Mutating a nanobody against small, acid-soluble spore protein H

The target was small, acid-soluble spore protein H from Bacillales: MMNIQRAQEIAASPVLADVLCNGVPIYIQHVDESKGTARIYSLDEPENEQEVALADLIEQESRQIILPVNNYGTTDTI

The starting nanobody, numbered sequentially rather than by an antibody scheme, was: QVQLQESGGGLVMTGGSLRLSCAVSGRTSHIFAVAWFRQAPGKEREFVSGMKWGNGYTYSADSVKDRFTISRDKTKNTVYLQMNSLKPEDTAVYYCAAMELGYGVNVFNIEDYDYWGQGTQVTVSS

Computed backbone of the complex, before any changes:
């Protein structure tokens, strides 16, 4: 569960943190301190902005990925 | 997928101002950040100022943070660099660059930028 201070740090960070809301990767646009909420959108649908409680946000630790075939993060070839 | 076109460069006297523009087109919904970099002759390309696309938070190199301001016009998908109090050491080719969303990408990290413009020359004379 995410506290206000961490949510604000993520919103202002130059690094994109790995945050999930109900298992879906999201981006924090704005934190409302008075409500304890954040405006977020999913990385797949950045136009679908919604307001959620900070308690519903879960930060994943940074993952070090070792890949035998490098299709991960590759741009679409067509 | 994303195209960037810089404009606004030119010759200006020390102490003068210029405003650079970067027109951003193509698939913009997955952009995490847009930034300006510069490269002076014989030097490495360096970060100048950048902006998170989604929420507008900005970041600037210490050498320019009190003189340069990055901004965005969402209606035109255009990013600006307002350069004030220009000095001869600001002379460089200025590049606009964009990075896509990805875990752990960093606005300051040149290697995370996927798309680059062709650059616009800024020359500051004494």
């Amino acid at each position: 569960m995410m506290n206000i201070q961490r949510a604000q740090e993520i919103a202002a960070s130059p690094v994109l943190a790995d945050v999930l809301c109900n298992g879906v990767p999201i981006y924090i646009q704005h934190v409302d301190e008075s409500k304890g909420t954040a405006r977020i959108y999913s990385l797949d649908e950045p136009e679908n902005e919604q307001e959620v409680a900070l308690a519903d946000l879960i930060e994943q630790e940074s993952r070090q990925i070792i890949l035998p075939v490098n299709n991960y993060g590759t741009t679409d070839t067509i | 997928q994303v195209q960037l076109q810089e404009s606004g460069g030119g010759l200006v006297m020390t102490g003068g101002s210029l405003r650079l523009s970067c027109a951003v087109s193509g698939r913009t919904s997955h952009i995490f950040a847009v930034a300006w970099f510069r490269q002076a002759p014989g030097k490495e390309r360096e970060f100048v100022s950048g902006m998170k696309w989604g929420n507008g938070y900005t970041y600037s190199a210490d050498s320019v943070k009190d003189r340069f301001t990055i901004s965005r016009d969402k209606t035109k998908n255009t990013v600006y660099l307002q350069m004030n109090s220009l000095k001869p050491e600001d002379t460089a080719v200025y590049y606009c660059a964009a990075m896509e969303l990805g875990y752990g990408v960093n606005v300051f990290n040149i290697e995370d930028y996927d798309y680059w413009g062709q650059g616009t020359q800024v020359t500051v004379s004494s």

Nothing was measured in a laboratory, and every structure and effect described here was a computed prediction.

The first trial made H30F in the binder's CDR1, and it was predicted to be neutral. The histidine had only grazed target L43 and D44, whereas phenylalanine packed against target D44 and P46. Meanwhile binder Y57 lost its contact with target A11, so a gain in one loop may have been offset in another. The starting design remained the reference, the best design so far against which each trial was compared.

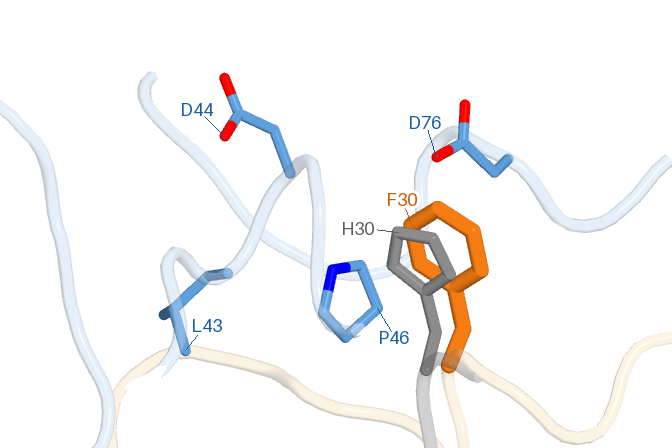
H30F beside target L43, D44 and P46, with the old side chain in gray, the new one in orange and target residues in blue. Throughout, dashed lines are the polar contacts of just the one model drawn; the text follows the consensus of the predictions, so the two can differ.

Trial 2 made K52L in CDR2, which was predicted to be beneficial. The lysine had hydrogen bonded to the backbone of target A11 and S13 and packed on target Y27, while leucine only brushed these residues. Binder L101 gained packing on target Y27, although binder N55, Y57 and Y59 each lost some packing. The contacts alone did not explain the improvement, but partly burying a charge costs hydration, and the lysine's bonds may not have repaid that cost. This variant became the reference.

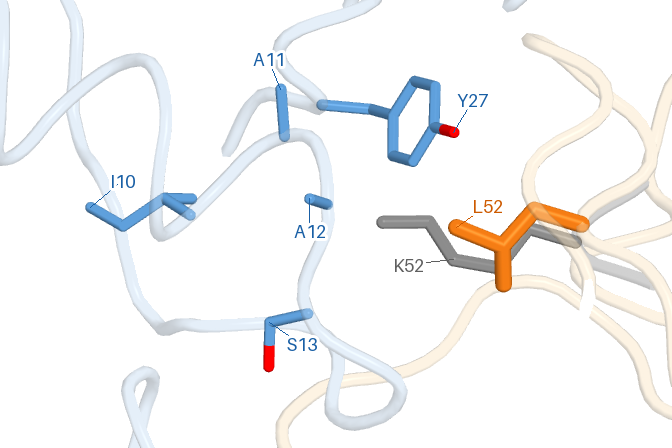
K52L with target A11, S13 and Y27.

In trial 3, the CDR3 mutation Y103K was predicted to be deleterious. Tyrosine had packed on target D18, but lysine made no lasting contact despite carrying the opposite charge to that aspartate. The binder shifted, losing the backbone hydrogen bond between its G104 and target L16, along with packing of its F32 on target P14 and its L101 on target P46. A nearby opposite charge was no guarantee of a salt bridge.

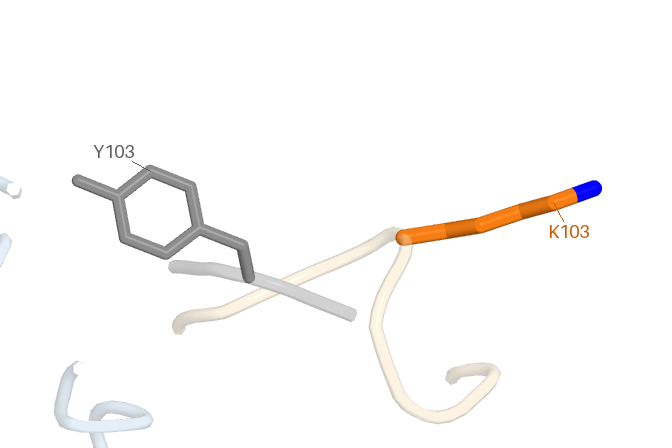
Y103K, with the old binder laid onto the new pose and no target residue near enough to draw.

Trial 4 tested G102Y in CDR3, and the effect was predicted to be strongly deleterious. The glycine had lightly touched target L16, and with tyrosine the binder could not be placed reliably. Glycine needs little room and permits unusual backbone angles, and the loop may have depended on either property.

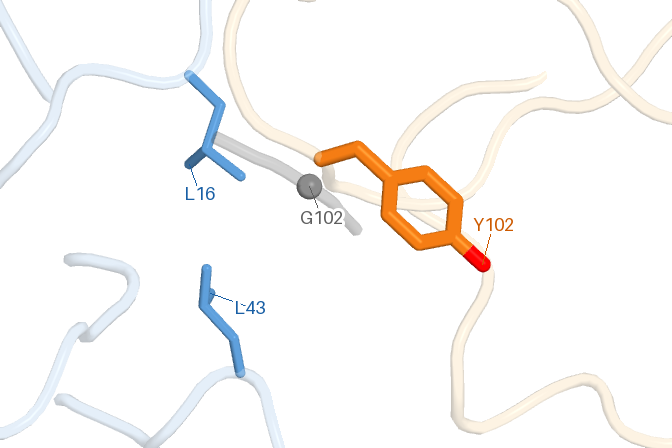
G102Y near target L16 and L43, laid onto the earlier pose.

Trial 5 repeated H30F, now in the presence of K52L, and it was predicted to be beneficial. In this background the histidine packed on target P46, and phenylalanine extended that packing to target D44 with no loss elsewhere. Aromatic faces stack well on proline rings, which plausibly favored the larger, less polar ring. The contrast with the first trial showed that a mutation's predicted value could depend on the rest of the binder. The reference now carried K52L and H30F.

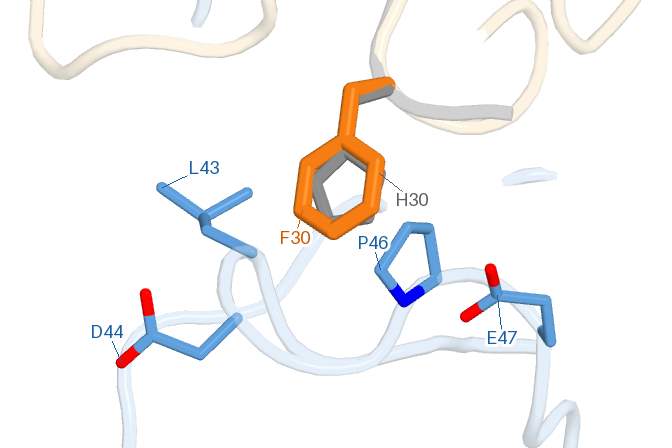
H30F with target L43, D44, P46 and E47.

Y103D, the CDR3 mutation of trial 6, was predicted to be strongly deleterious. The tyrosine's packing on target D18 gave way to a complex with no dependable arrangement. Repulsion between aspartates was a possible cause, but lysine had also fared poorly, suggesting that the position disliked charge of either sign.

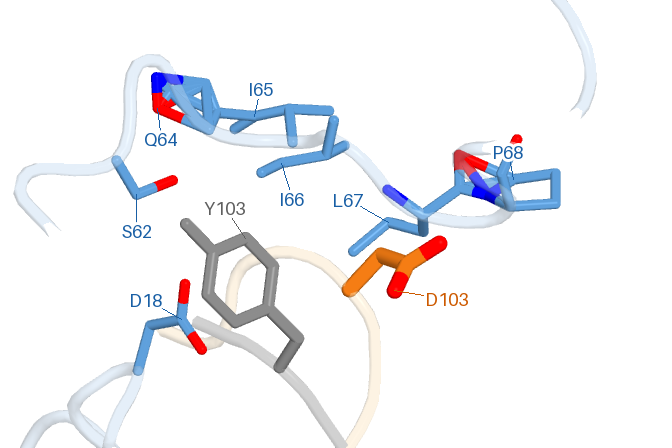
Y103D near target D18, S62 and Q64, laid onto the earlier pose.

Trial 7 made N55Q in CDR2, a change predicted to be strongly deleterious. Asparagine had hydrogen bonded to target Y27 and the backbone of target A11. Glutamine kept those bonds, added one to the backbone of target I28 and packed on target Y27 and Q29, while binder Y57 regained target A11. However, binder F30 lost target D44, and binder Y59 lost its bond to the backbone of target S13. The extra methylene may have nudged the neighboring loops out of place, so that more local contacts did not make a better interface.

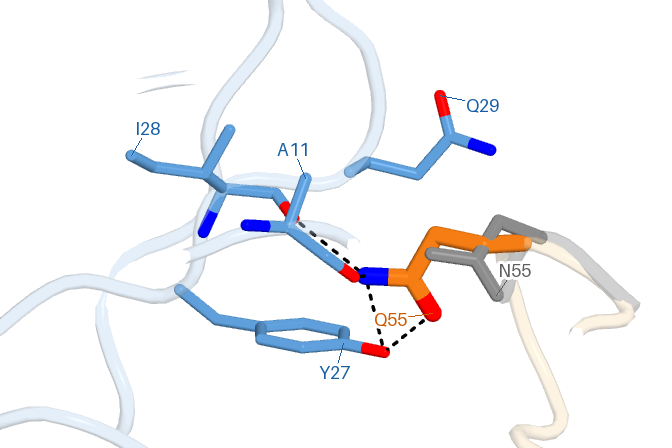
N55Q with target A11, Y27, I28 and Q29, the old binder laid onto the new pose.

For trial 8, L101W in CDR3 was predicted to be strongly deleterious. Leucine had nestled among target Y27, Y41, L43 and P46, and tryptophan left the binder's position uncertain. This largely hydrophobic patch suited a branched aliphatic side chain and probably lacked space for a rigid indole.

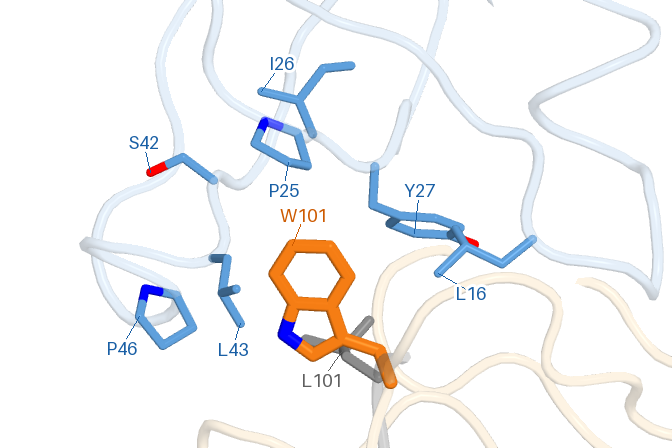
L101W with target L16, Y27, L43 and P46.

Trial 9 changed CDR1 with F30L, which was predicted to be strongly deleterious. Where phenylalanine had covered target D44 and P46, leucine just reached the proline. The binder moved, and its R27 formed a salt bridge with target E47. At the same time, binder N55 lost its bond to target Y27, binder Y59 its bond to target S13, and binder L101 its packing on target P46. Since histidine and phenylalanine both did better, a flat ring seemed to matter more than hydrophobicity alone.

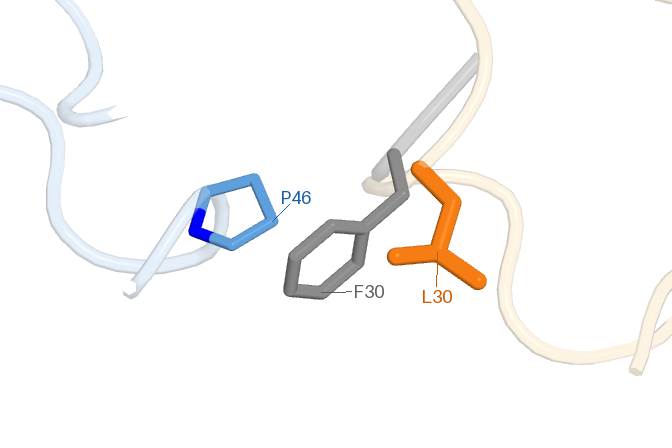
F30L with target P46, the old binder laid onto the new pose.

In trial 10, N55S in CDR2 was predicted to be strongly deleterious. The asparagine's links to target A11 and Y27 were replaced by no trustworthy binding mode. Serine can also hydrogen bond, but it was probably too short to span these partners, just as glutamine had seemed too long.

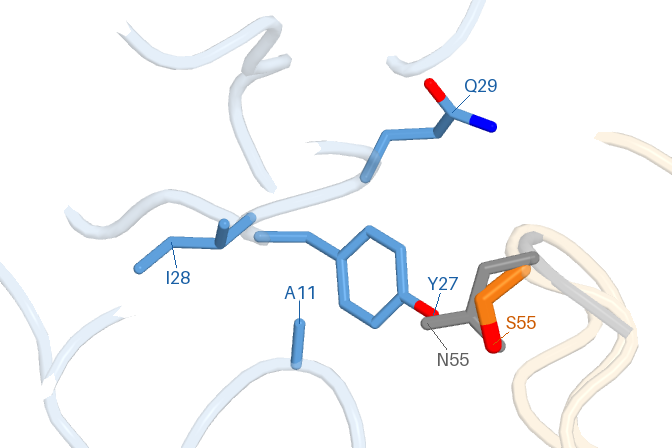
N55S near target A11, Y27 and Q29, laid onto the earlier pose.

The CDR2 mutation Y59D followed in trial 11 and was predicted to be strongly deleterious. Tyrosine had packed on target P14 while hydrogen bonding to the backbone of target A12 and S13. With aspartate, the complex could not be modelled with confidence. A short carboxylate offers no aromatic face and normally cannot donate a hydrogen bond, so it probably filled neither role.

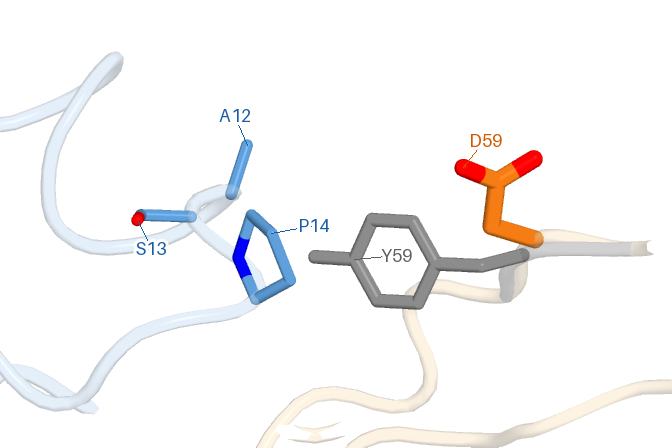
Y59D near target A12, S13 and P14, laid onto the earlier pose.

Trial 12 made Y57D, also in CDR2, and this was predicted to be strongly deleterious. The tyrosine had rested on target A12, whereas aspartate only skimmed target A11 and A12. The bonds from binder N55 to target Y27 and from binder Y59 to target S13 also disappeared. These helical alanines present small nonpolar surfaces, which likely made poor neighbors for a charge.

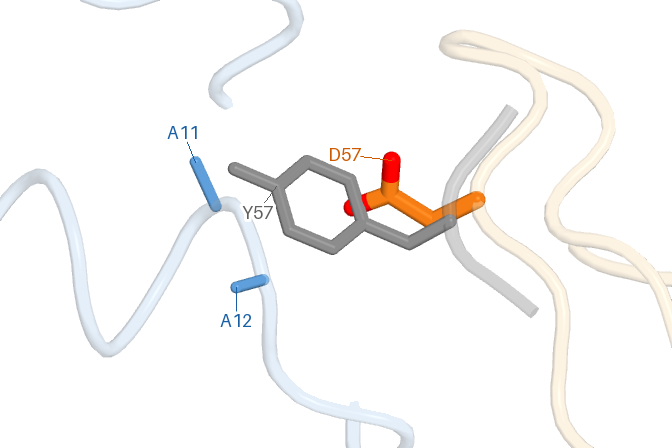
Y57D with target A11 and A12.

F32L in CDR1, tested in trial 13, was predicted to be strongly deleterious. Phenylalanine had lain against target P14, L16 and Y27, and the leucine variant found no convincing placement. Leucine preserved the nonpolar character but apparently lacked the breadth to cover this cluster.

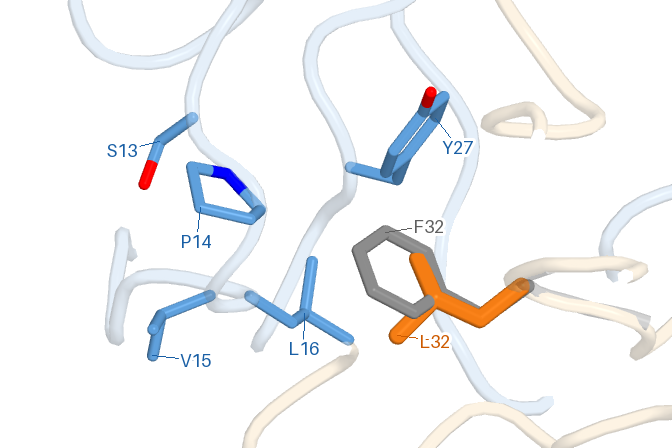
F32L near target P14, L16 and Y27, laid onto the earlier pose.

Trial 14 introduced G104S in CDR3, with an effect predicted to be strongly deleterious. The glycine had formed a backbone-to-backbone hydrogen bond with target L16, and with serine the docking became uncertain. Serine has the same backbone bonding groups, so the likelier problem was crowding or an altered loop conformation where the chains ran close together.

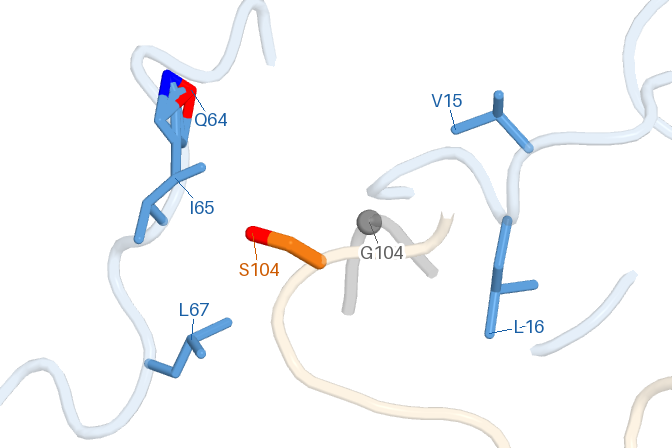
G104S near target V15 and L16, laid onto the earlier pose.

In trial 15, Y57M in CDR2 was predicted to be neutral. Methionine packed on target A12 as tyrosine had, although binder N55 lost its bond to target Y27. Together with the aspartate result, this suggested that position 57 needed nonpolar surface but not necessarily a ring. The reference kept its tyrosine.

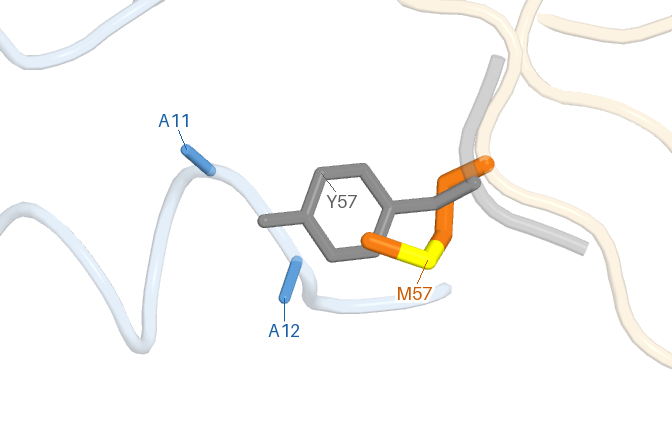
Y57M with target A11 and A12.

Trial 16 made N55Y in CDR2, and it was predicted to be strongly deleterious. Asparagine had bridged target A11 and Y27, while tyrosine yielded no reliable complex. Shorter, longer and aromatic replacements had now all scored poorly, pointing to a site that required asparagine's particular length and amide geometry.

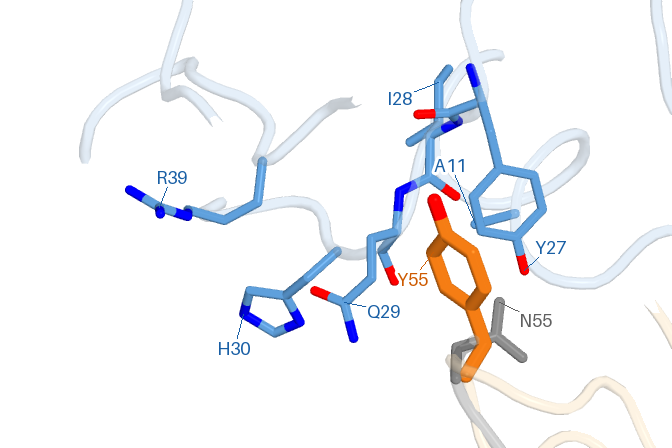
N55Y near target A11, Y27 and Q29, laid onto the earlier pose.

Y59N, the CDR2 mutation of trial 17, was predicted to be deleterious. Asparagine lost the tyrosine's bonds to the backbone of target A12 and S13 and kept only a faint contact with target P14. The penalty was milder than with aspartate, perhaps because the amide was uncharged, but neither short side chain appeared able to replace the tyrosine's reach and ring.

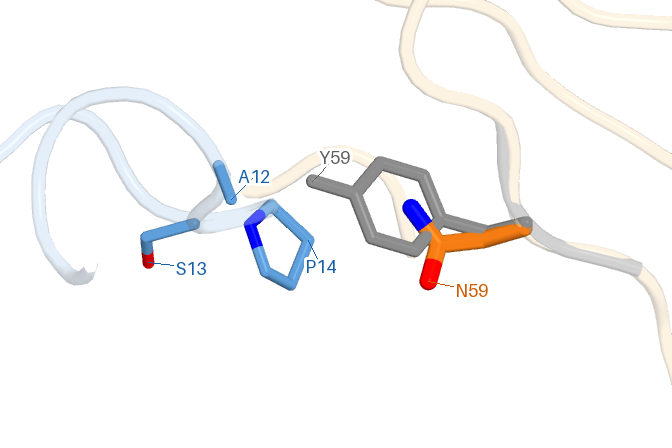
Y59N with target A12, S13 and P14.

Trial 18 tested F32E in CDR1, which was predicted to be strongly deleterious. Replacing the ring that sat on target P14, L16 and Y27 left no well-defined complex. Glutamate would have brought a charge to a nonpolar patch, and the earlier leucine result suggested that losing the ring was itself costly.

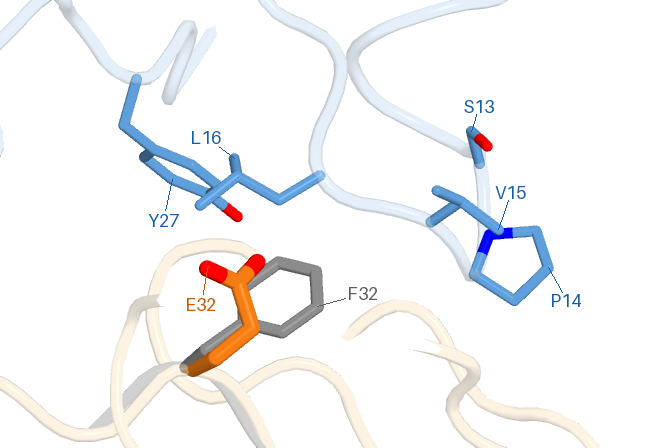
F32E near target P14, L16 and Y27, laid onto the earlier pose.

In trial 19, Y103V in CDR3 was predicted to be strongly beneficial. Valine packed on target D18 just as tyrosine had, so the contacts did not account for the gain. Valine is compact and uncharged, unlike the lysine and aspartate tried here, and its branching favors an extended backbone. It may therefore have steadied the adjoining binder G104 and V105, which paired with the backbone of target L16. This variant became the reference.

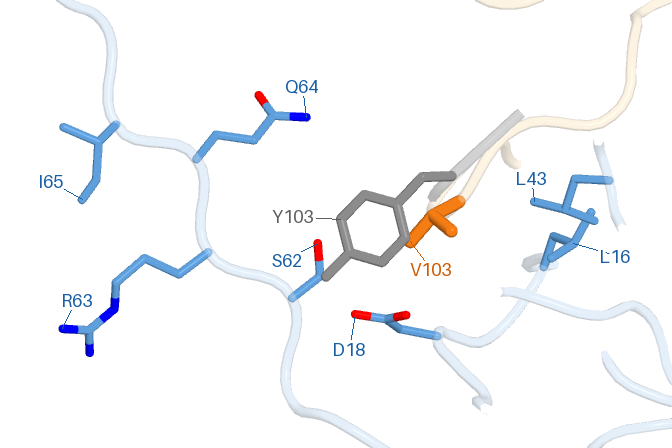
Y103V with target L16, D18 and L43.

The best design overall carried H30F, K52L and Y103V, and it was predicted to be far better than the start, with a confidently modelled interface: QVQLQESGGGLVMTGGSLRLSCAVSGRTSFIFAVAWFRQAPGKEREFVSGMLWGNGYTYSADSVKDRFTISRDKTKNTVYLQMNSLKPEDTAVYYCAAMELGVGVNVFNIEDYDYWGQGTQVTVSS

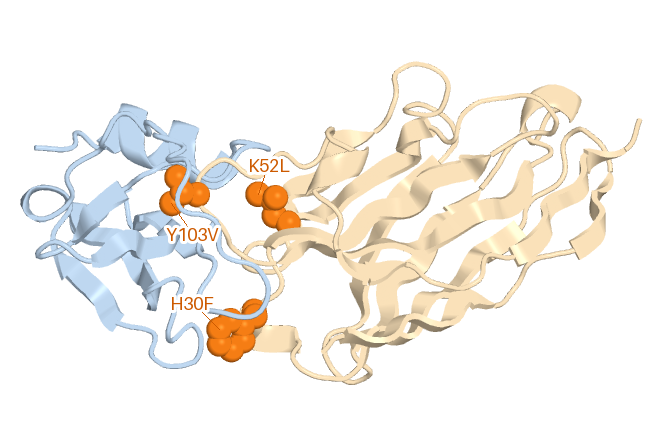
The whole final complex, with the target in pale blue, the binder in pale orange and the side chains that differ from the start as orange spheres.

For this target, the predictions favored CDR3 lying closely along the loop from target P14 to L16. Binder G104, V105 and V107 supplied backbone hydrogen bonds, and binder N106 and F108 added packing, though only G104 among these was varied. Glycine was preferred at binder positions 102 and 104, and a compact, uncharged valine at 103. The nonpolar surface around target L16, Y27, Y41, L43 and P46 suited leucine at binder position 101, flanked by phenylalanines at 32, against target P14, L16 and Y27, and at 30, against target D44 and P46.

In CDR2, the predictions favored asparagine at 55 and tyrosine at 59 for bonding to the target backbone from A11 to S13, tyrosine or methionine at 57 over target A12, and leucine over lysine at 52. They argued against introducing charges at binder positions 32, 57, 59 and 103, adding bulk at 101, 102 and 104, removing the rings at 30, 32 and 59, or changing the side-chain length at 55.